A binder for this DUF6033 family protein from an unclassified Clostridium faces a surface of mixed chemistry. The site is largely helical, with a stretch of strand alongside, and it sets aromatic and aliphatic side chains among acids, amides and hydroxyls. A nanobody has to cover the greasy parts without leaving the polar groups short of partners.

The target sequence: MTLEINNNLDSTNEYFKSLCEKFPNIKFNMTTDKVGSGTQLTVNLSPKLVEKMSKNPKLAEDIEKALSTEPATFEWLKNMCKTNGQELSTRYVVYDENGESVSSSELRTISNDNFSKIHKYDENRNKNIKK

The starting nanobody: DVQLVESGGGSVQAGGSLRLSCAASGKTLSDSNVGWFRQAPGKEREGVAAGLPRKGLYYYADSVKGRFTVSLDNAENTVYLQMNSLKPEDTALYYCAAADINSRYGPGEGDFEYWGQGTQVTVSS

Predicted complex (target, then binder):
């Protein structure tokens, strides 16, 4: 006899796992913390948003479409830095529970004189998340 | 079949402004890596600006920062280069460029697949 136990946490985690498999080049976290790295593309998703996506295929489709552009954006940023004698020191994208996002990129200029300068770009794109 | 057609070039006195247009067919610029390049006589072509319009991310060469602005009209599938405070050293043939962001990842000349024919900008003292 096999007993199967399902709850909202289990289906939310199943969806989150499927999301990570769909986008293997994105490091996903279930958090709204504004934390990332310059070497690994980081996308932070509100746990409430992930729960909503697990239950709403249209919402999931909209967010996943936005996510599909993040790997190319990350590579573009790294190549822009390389062209300018800079390095990407941090980048994050954070989605809140309403599916609205903010992102930030922090660049460091590499200098011959062993000085580094930090440049920060904020890309507020919440218009793409509708509603 | 992708085509890029630049327009809006011309002659202007130093300190003046011009707005270049790049209308595209066969490719949606809002989903593209886009760029503006220029080539002065006897010089190599250099990047002026590049960007990802859907992300609102734009890079500008140091020589034009604060004077030039890239924008997109999605309805017209047209990217613009607004050039203010023009200097004689801005005199060049200006090219629009585009690439599929999923196959090209950067602001460099080698990151662009499609090029326009160029439009001349002449800035007199």
């Amino acid at each position: 006899m096999t007993l199967e136990i399902n709850n909202n946490l289990d289906s939310t985690n199943e969806y989150f796992k499927s999301l990570c498999e769909k986008f293997p080049n994105i490091k996903f976290n279930m958090t709204t913390d504004k934390v990332g790295s310059g070497t690994q593309l980081t996308v932070n998703l509100s746990p409430k948003l992930v729960e909503k996506m697990s239950k709403n295929p249209k919402l999931a489709e909209d967010i996943e479409k936005a996510l599909s552009t993040e790997p190319a954006t990350f590579e573009w940023l790294k190549n822009m830095c390389k062209t300018n004698g800079q390095e990407l020191s941090t980048r994050y994208v954070v989605y809140d529970e309403n599916g609205e996002s903010v992102s930030s990129s922090e660049l460091r200029t590499i200098s011959n004189d062993n000085f580094s300068k930090i440049h920060k770009y904020d890309e507020n794109r919440n218009k793409n998340i509708k509603k | 079949d992708v085509q890029l057609v630049e327009s809006g070039g011309g002659s202007v006195q130093a300190g003046g402004s011009l707005r270049l247009s790049c209308a595209a067919s066969g490719k949606t610029l809002s989903d593209s890596n886009v760029g503006w390049f220029r080539q002065a006589p006897g010089k190599e072509r250099e990047g002026v600006a590049a960007g990802l319009p859907r992300k609102g991310l734009y890079y500008y060469a140091d020589s034009v920062k604060g004077r030039f602005t890239v924008s997109l009209d999605n309805a017209e599938n047209t990217v613009y280069l607004q050039m203010n405070s023009l200097k004689p050293e801005d005199t060049a043939l200006y090219y629009c460029a585009a690439a599929d962001i999923n196959s090209r990842y950067g602001p460099g000349e080698g990151d662009f697949e499609y090029w326009g024919q160029g439009t001349q900008v002449t800035v007199s003292s």

Residues are numbered sequentially along each chain, not by an antibody numbering scheme. All the structures and outcomes here are computed, so they describe predicted binding and not anything measured.

In the starting model, the binder's CDR2 loop lies against target residues including T69, E70, T73, W76, L77, M80 and N84. CDR3 meets A72, E75, N79 and M80, while binder N33 in CDR1 hydrogen bonds to target W76. Each candidate is made from, and compared with, the best design so far, called the parent sequence. Substitutions always refer to the binder.

What happens when Y105F removes a hydroxyl from CDR3?

Result: The candidate ranks about level with the parent sequence, which stays as it is. Like the tyrosine, phenylalanine rests against target A72 and E75 and hydrogen bonds to N79 through its backbone. None of this needs the hydroxyl, which appears to be dispensable.

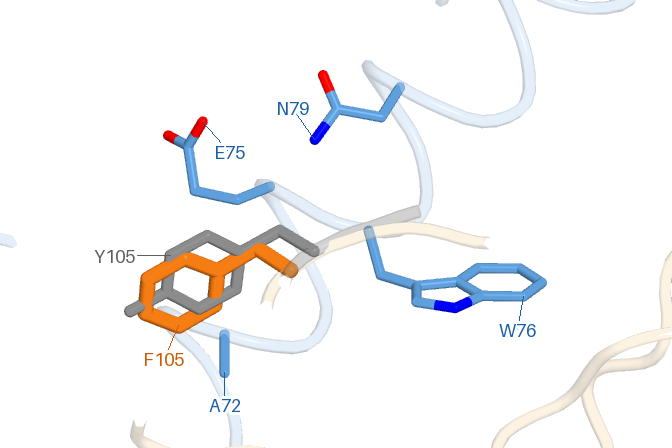
Y105F with target A72, E75, W76 and N79, showing the old side chain in gray, the new one in orange and the target's residues in blue. Throughout, dashed lines are the polar contacts of just the one model drawn; the description keeps to bonds found in a majority of the models.

How does the design respond to G106V, at the next position in the loop?

Result: This substitution is expected to hurt badly and is not kept. The glycine only grazes target W76 and N79, yet with valine the model cannot place the binder with any confidence. Glycine fits tight spaces and allows backbone angles that a branched residue resists, and either property could matter here.

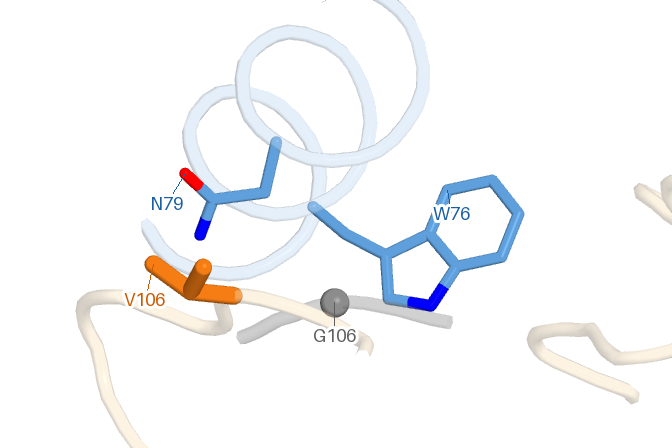
G106V overlaid on the parent's pose, with target W76 and N79.

What comes of pairing Y59W in CDR2 with N102F in CDR3?

Result: The pair ranks higher, and both substitutions enter the parent sequence. Y59 lies against target M80 and N84 and hydrogen bonds to N84. Tryptophan keeps that bond and the M80 contact, and its broader ring also reaches target W76.

At binder position 102, a faint touch on target A72 gives way to equally light contact with S68 and T69, and neighboring I101 now packs against T69. Added nonpolar coverage is a plausible explanation, but neither substitution is tested alone, so the credit cannot be divided.

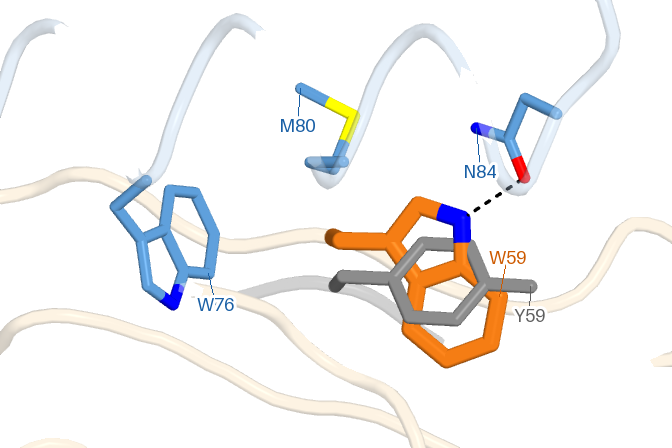
Y59W with target W76, M80 and N84.

Where does the combination L57E/G106L, spanning CDR2 and CDR3, leave the design?

Result: It ranks far lower and is dropped. In the parent, binder L57 sits against target L77 and G106 skims W76 and N79, whereas the candidate has no reliable pose. A carboxylate is a poor partner for leucine, and losing this glycine has already proved costly with valine. Either substitution could be responsible.

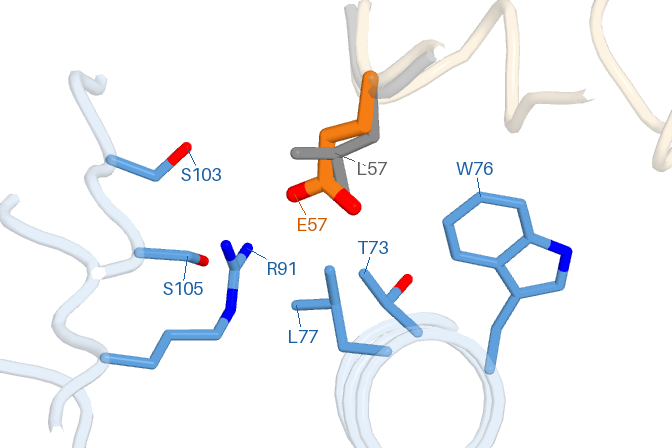
L57E overlaid on the parent's pose, with target residues including T73, W76, L77 and R91.

What does A50I, a larger aliphatic side chain in CDR2, do?

Result: A50I is expected to hurt, so alanine stays. The alanine hardly reaches target W76, while isoleucine packs against it, but the binder also shifts its pose. The extra bulk may make its contact at the expense of the fit elsewhere.

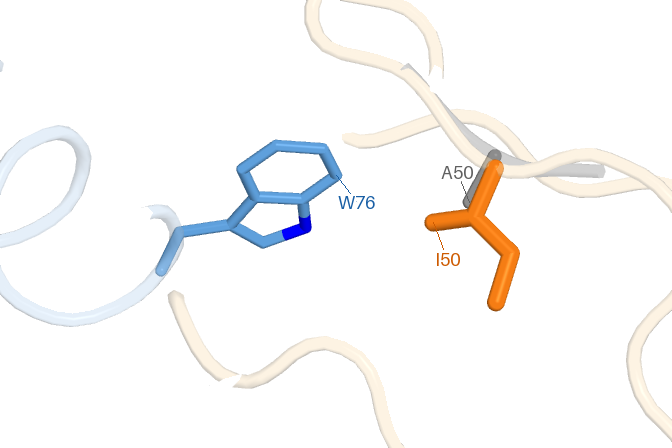
A50I with target W76, the earlier binder overlaid on the new pose.

How does K55M fare, exchanging a charged CDR2 side chain for a neutral one?

Result: The candidate falls far below the parent sequence and is discarded. Binder K55 forms a salt bridge with target E70, hydrogen bonds to T69 and lies along T73. Methionine has a similar long, flexible shape but no charged amino group, and no dependable pose emerges with it. This suggests that the polar tip of the lysine helps locate the loop.

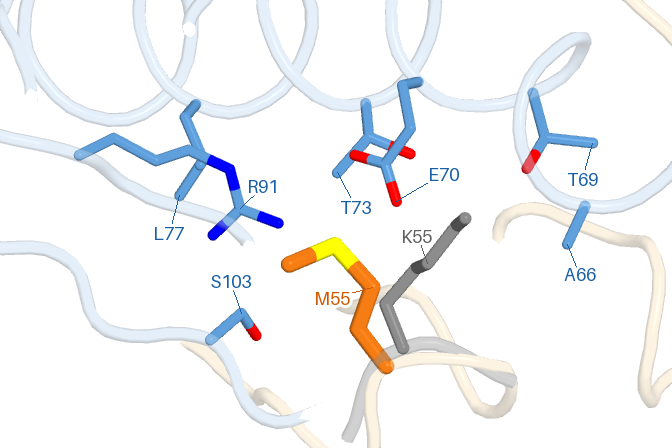
K55M overlaid on the parent's pose, with target residues including T69, E70 and T73.

What if Y105D puts an acid in place of the CDR3 tyrosine?

Result: A large drop in predicted binding follows, and the substitution is rejected. The tyrosine covers target A72 and E75 and makes a backbone hydrogen bond to N79, but with aspartate the binder's placement becomes uncertain. Aspartate lacks the ring that phenylalanine preserves, and it would bring a negative charge close to E75. Both probably count against it.

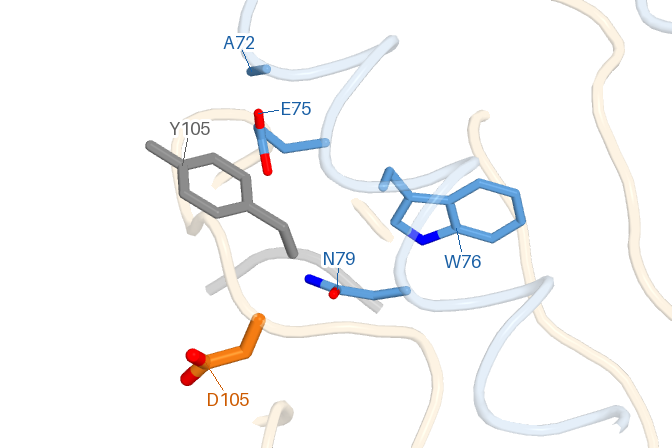
Y105D overlaid on the parent's pose, with target A72, E75, W76 and N79.

What is the effect of P107L, further along CDR3?

Result: P107L is expected to help and is carried forward. Proline packs only against target M80, whereas leucine extends across W76 and N79 as well. Elsewhere, binder L57 gains contact with W76 and I101 loses its contact with T69. The longer nonpolar side chain seems better suited to covering the tryptophan and methionine on this helical face.

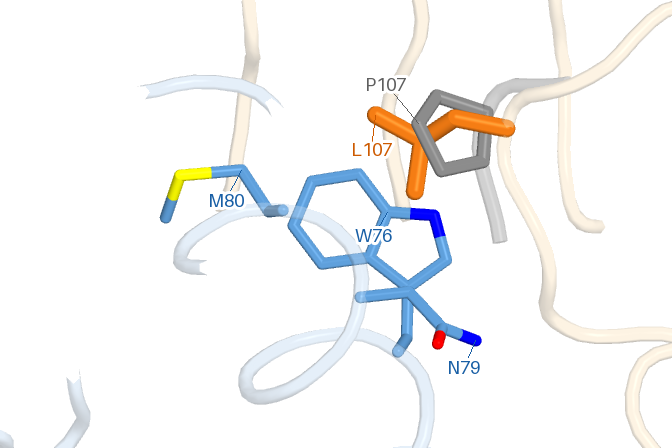
P107L with target W76, N79 and M80, the earlier binder overlaid on the new pose.

How does a smaller, more polar ring compare in Y105H?

Result: Histidine ranks higher and joins the parent sequence. It keeps the packing on target A72 and E75 and the backbone hydrogen bond to N79. It gives up the contact that tyrosine now makes with W76, while binder I101 regains T69.

Taken with phenylalanine and aspartate, this suggests that the position favors a ring. Histidine may sit more comfortably beside the acidic E75, although no new polar bond appears to confirm that.

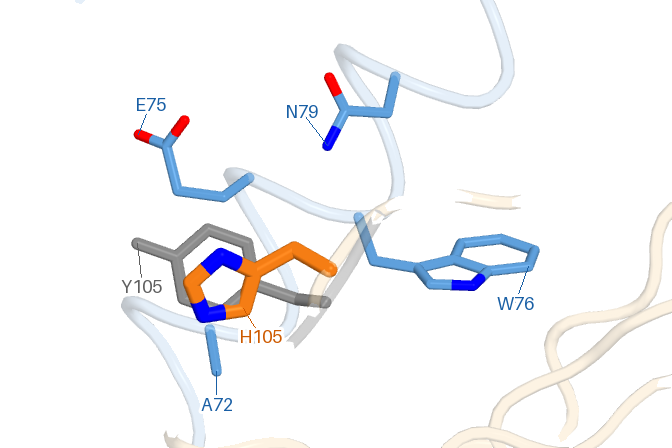
Y105H with target A72, E75, W76 and N79.

What follows when K55F brings an aromatic ring to CDR2?

Result: This candidate ranks much lower, and lysine is retained. Phenylalanine packs against target T73, W76, L77 and R91, but in a different binding pose, without the salt bridge to E70 or the hydrogen bond to T69. As with methionine, a nonpolar side chain apparently cannot replace those polar interactions.

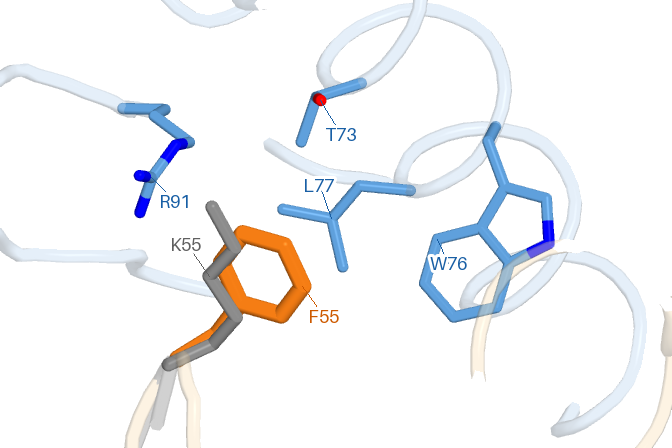
K55F with target T73, W76, L77 and R91, the earlier binder overlaid on the new pose.

Does L107M, a swap between nonpolar side chains in CDR3, change the ranking?

Result: It makes little difference, and the parent sequence keeps leucine. Methionine still covers target W76 and M80, though it loses the packing on N79. Reaching those hydrophobic residues seems to matter more than the exact shape of the side chain.

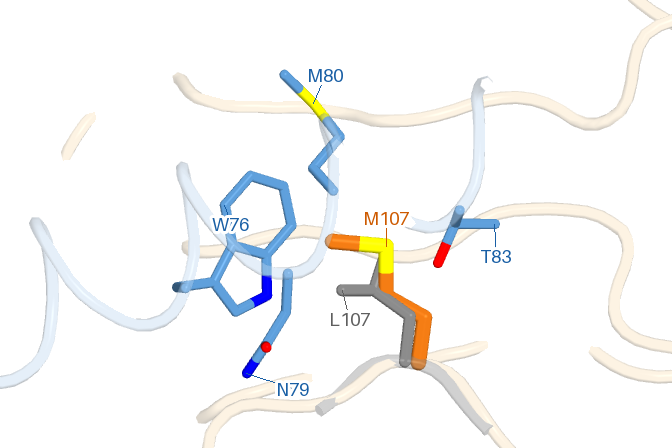
L107M with target W76, N79, M80 and T83.

What about Y58W, which enlarges a ring in CDR2?

Result: The ranking is essentially unchanged, so the substitution is not adopted. Binder Y58 hydrogen bonds to target Y121 through its backbone. With tryptophan that bond is no longer seen, and only glancing contacts with W76 and Y121 appear. The larger ring finds little to cover.

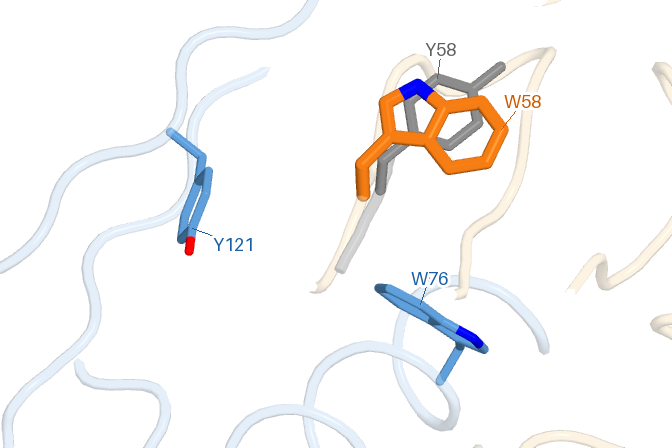
Y58W with target W76 and Y121.

How does A50Y, an aromatic replacement for the CDR2 alanine, turn out?

Result: It is expected to hurt a great deal and is set aside. Despite its size, tyrosine makes no more than the marginal contact with target W76 that alanine does, and binder I101 loses its packing on T69. These small changes do not explain so large a drop. Together with isoleucine, though, the result suggests that this position has little room to spare.

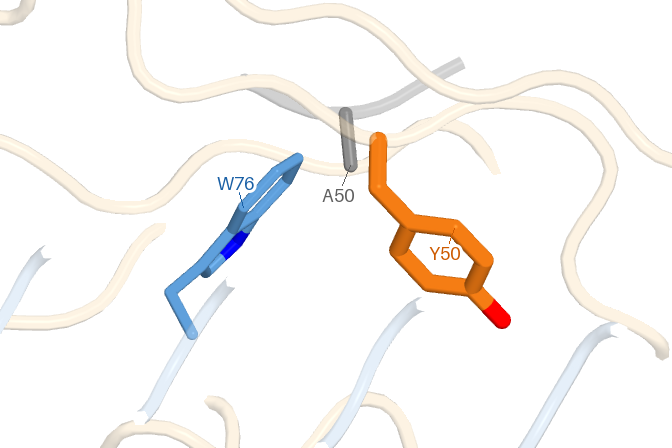
A50Y with target W76.

What does adding a hydroxyl near the base of CDR3, through A99S, do?

Result: The candidate ranks higher and becomes the parent sequence. Neither alanine nor serine makes steady contact with the target, and the differences appear in CDR2. Binder K55 gains a backbone hydrogen bond to target N124, and L57 packs against D122 instead of E123. The effect is presumably indirect, perhaps through the way the loops settle, but the contacts do not reveal how.

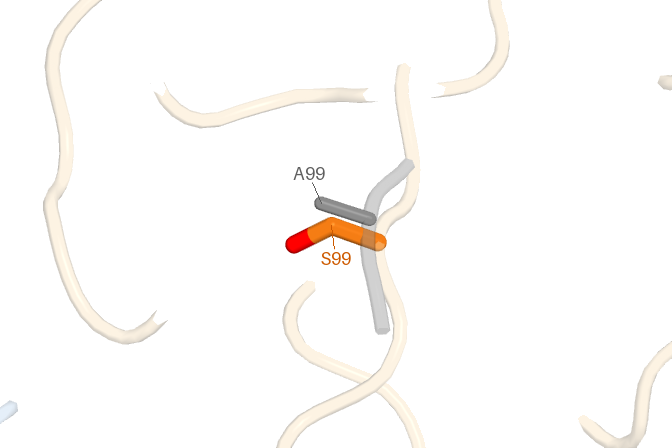
A99S, with no target residue close enough to be drawn.

How does the shorter, more polar side chain of L57T perform in CDR2?

Result: L57T ranks far below the parent sequence and goes no further. Leucine spans target W76 and L77 in the helical region and Y121 and D122 on the strand, while threonine reaches only W76. Binder K55 also loses its backbone bond to N124, and W59 its packing on W76.

Leucine appears to tie the two parts of the site together. That reading also fits the earlier candidate with glutamate here, although it carried a second substitution.

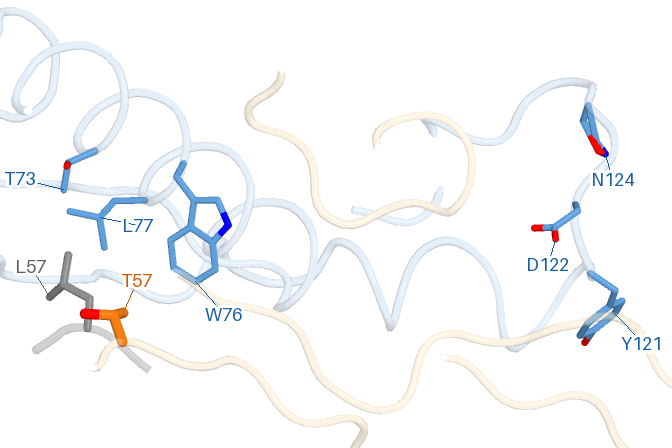
L57T with target T73, W76, L77, Y121, D122 and N124.

What happens when L52E/G56A alters two CDR2 positions at once?

Result: Predicted binding falls sharply, and neither substitution is kept. In the parent, binder L52 packs against target T73 and W76, and the backbone of G56 hydrogen bonds to N124. The candidate yields no trustworthy pose. Glutamate would put a charge against the tryptophan, and alanine might strain the loop beside the strand, but their effects cannot be separated.

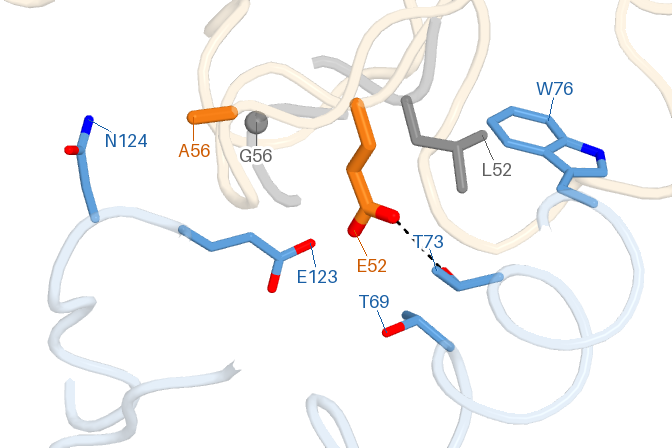
L52E/G56A with target T69, T73, W76, E123 and N124.

And how do the adjacent CDR2 substitutions K55T/G56Q compare?

Result: They too are expected to hurt severely, leaving the parent sequence unchanged. The model finds no convincing pose to replace the one in which binder K55 engages target T69, E70 and T73 and both residues bond to N124 through their backbones. Threonine is short and uncharged, so it cannot reproduce the salt bridge. Given the other lysine replacements, that alone could account for the drop, and the role of glutamine remains open.

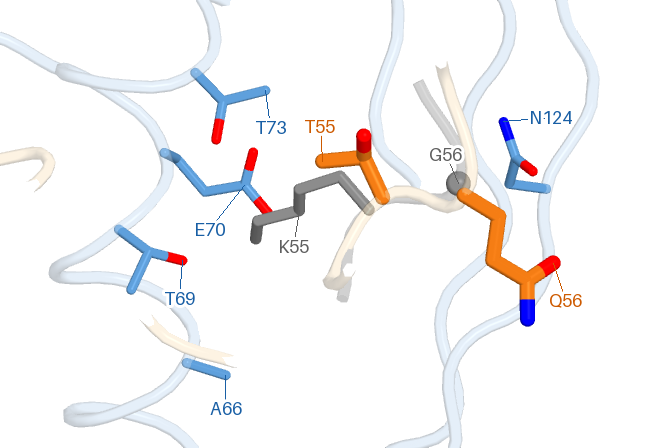
K55T/G56Q overlaid on the parent's pose, with target A66, T69, E70, T73 and N124.

What does Y58S, which removes a CDR2 ring altogether, do to the design?

Result: It ranks about the same, and tyrosine stays. Serine preserves the backbone hydrogen bond to target Y121. Since both a larger and a much smaller residue leave the ranking steady, this side chain probably contributes little.

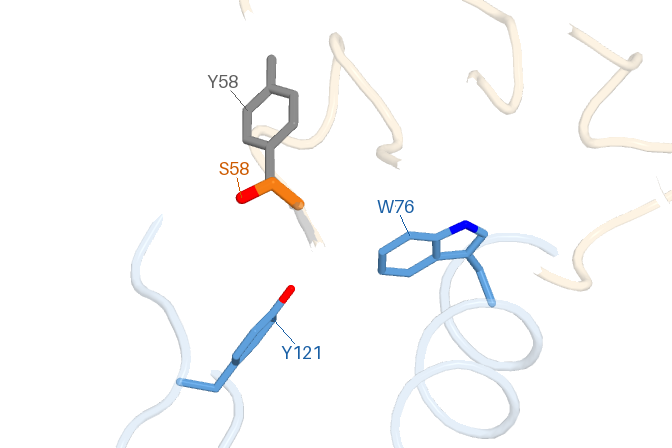
Y58S with target W76 and Y121.

The best design overall carries Y59W/A99S/N102F/Y105H/P107L. It ranks far higher than the starting nanobody, and its interface is predicted with confidence.

Its sequence: DVQLVESGGGSVQAGGSLRLSCAASGKTLSDSNVGWFRQAPGKEREGVAAGLPRKGLYWYADSVKGRFTVSLDNAENTVYLQMNSLKPEDTALYYCAASDIFSRHGLGEGDFEYWGQGTQVTVSS

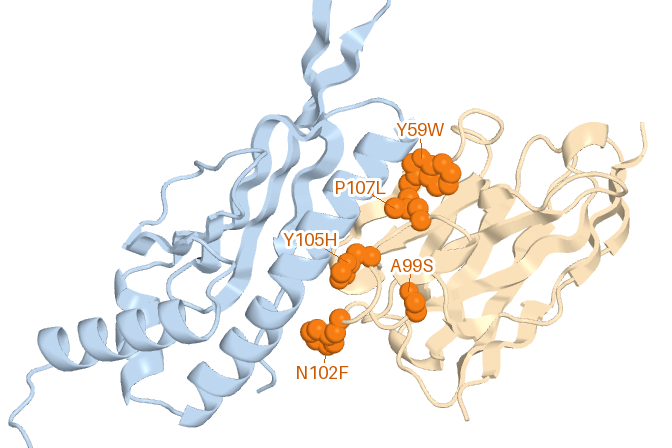
The whole final complex, with the target in pale blue, the binder in pale orange and the side chains that differ from the start as orange spheres.

For this target, the predictions favor a binder that surrounds W76 and its neighbors L77 and M80 with nonpolar side chains. In the final model, binder L52, L57, W59 and L107 do this, with methionine an acceptable alternative at 107. Binder N33 hydrogen bonds to W76 and W59 to N84. Nearby, I101 covers target A72, and F102 now packs against S68 and T69, although the benefit of F102 cannot be separated from that of W59.

Around that patch, the predictions favor lysine at binder position 55, paired with target E70 and T69, and a ring at 105 beside E75, with histidine the best of those tried. The CDR2 backbone at 55, 56 and 58 bonds to the target's strand, and the side chain at 58 is free to vary. Serine at 99 is preferred without touching the target.

The changes to avoid are removing the charge at 55, shortening L57 to a polar residue, placing an acid at 105, and adding bulk at A50 or G106. Acids at 52 and 57 and replacements for G56 also rank poorly, though only ever in combination with another substitution.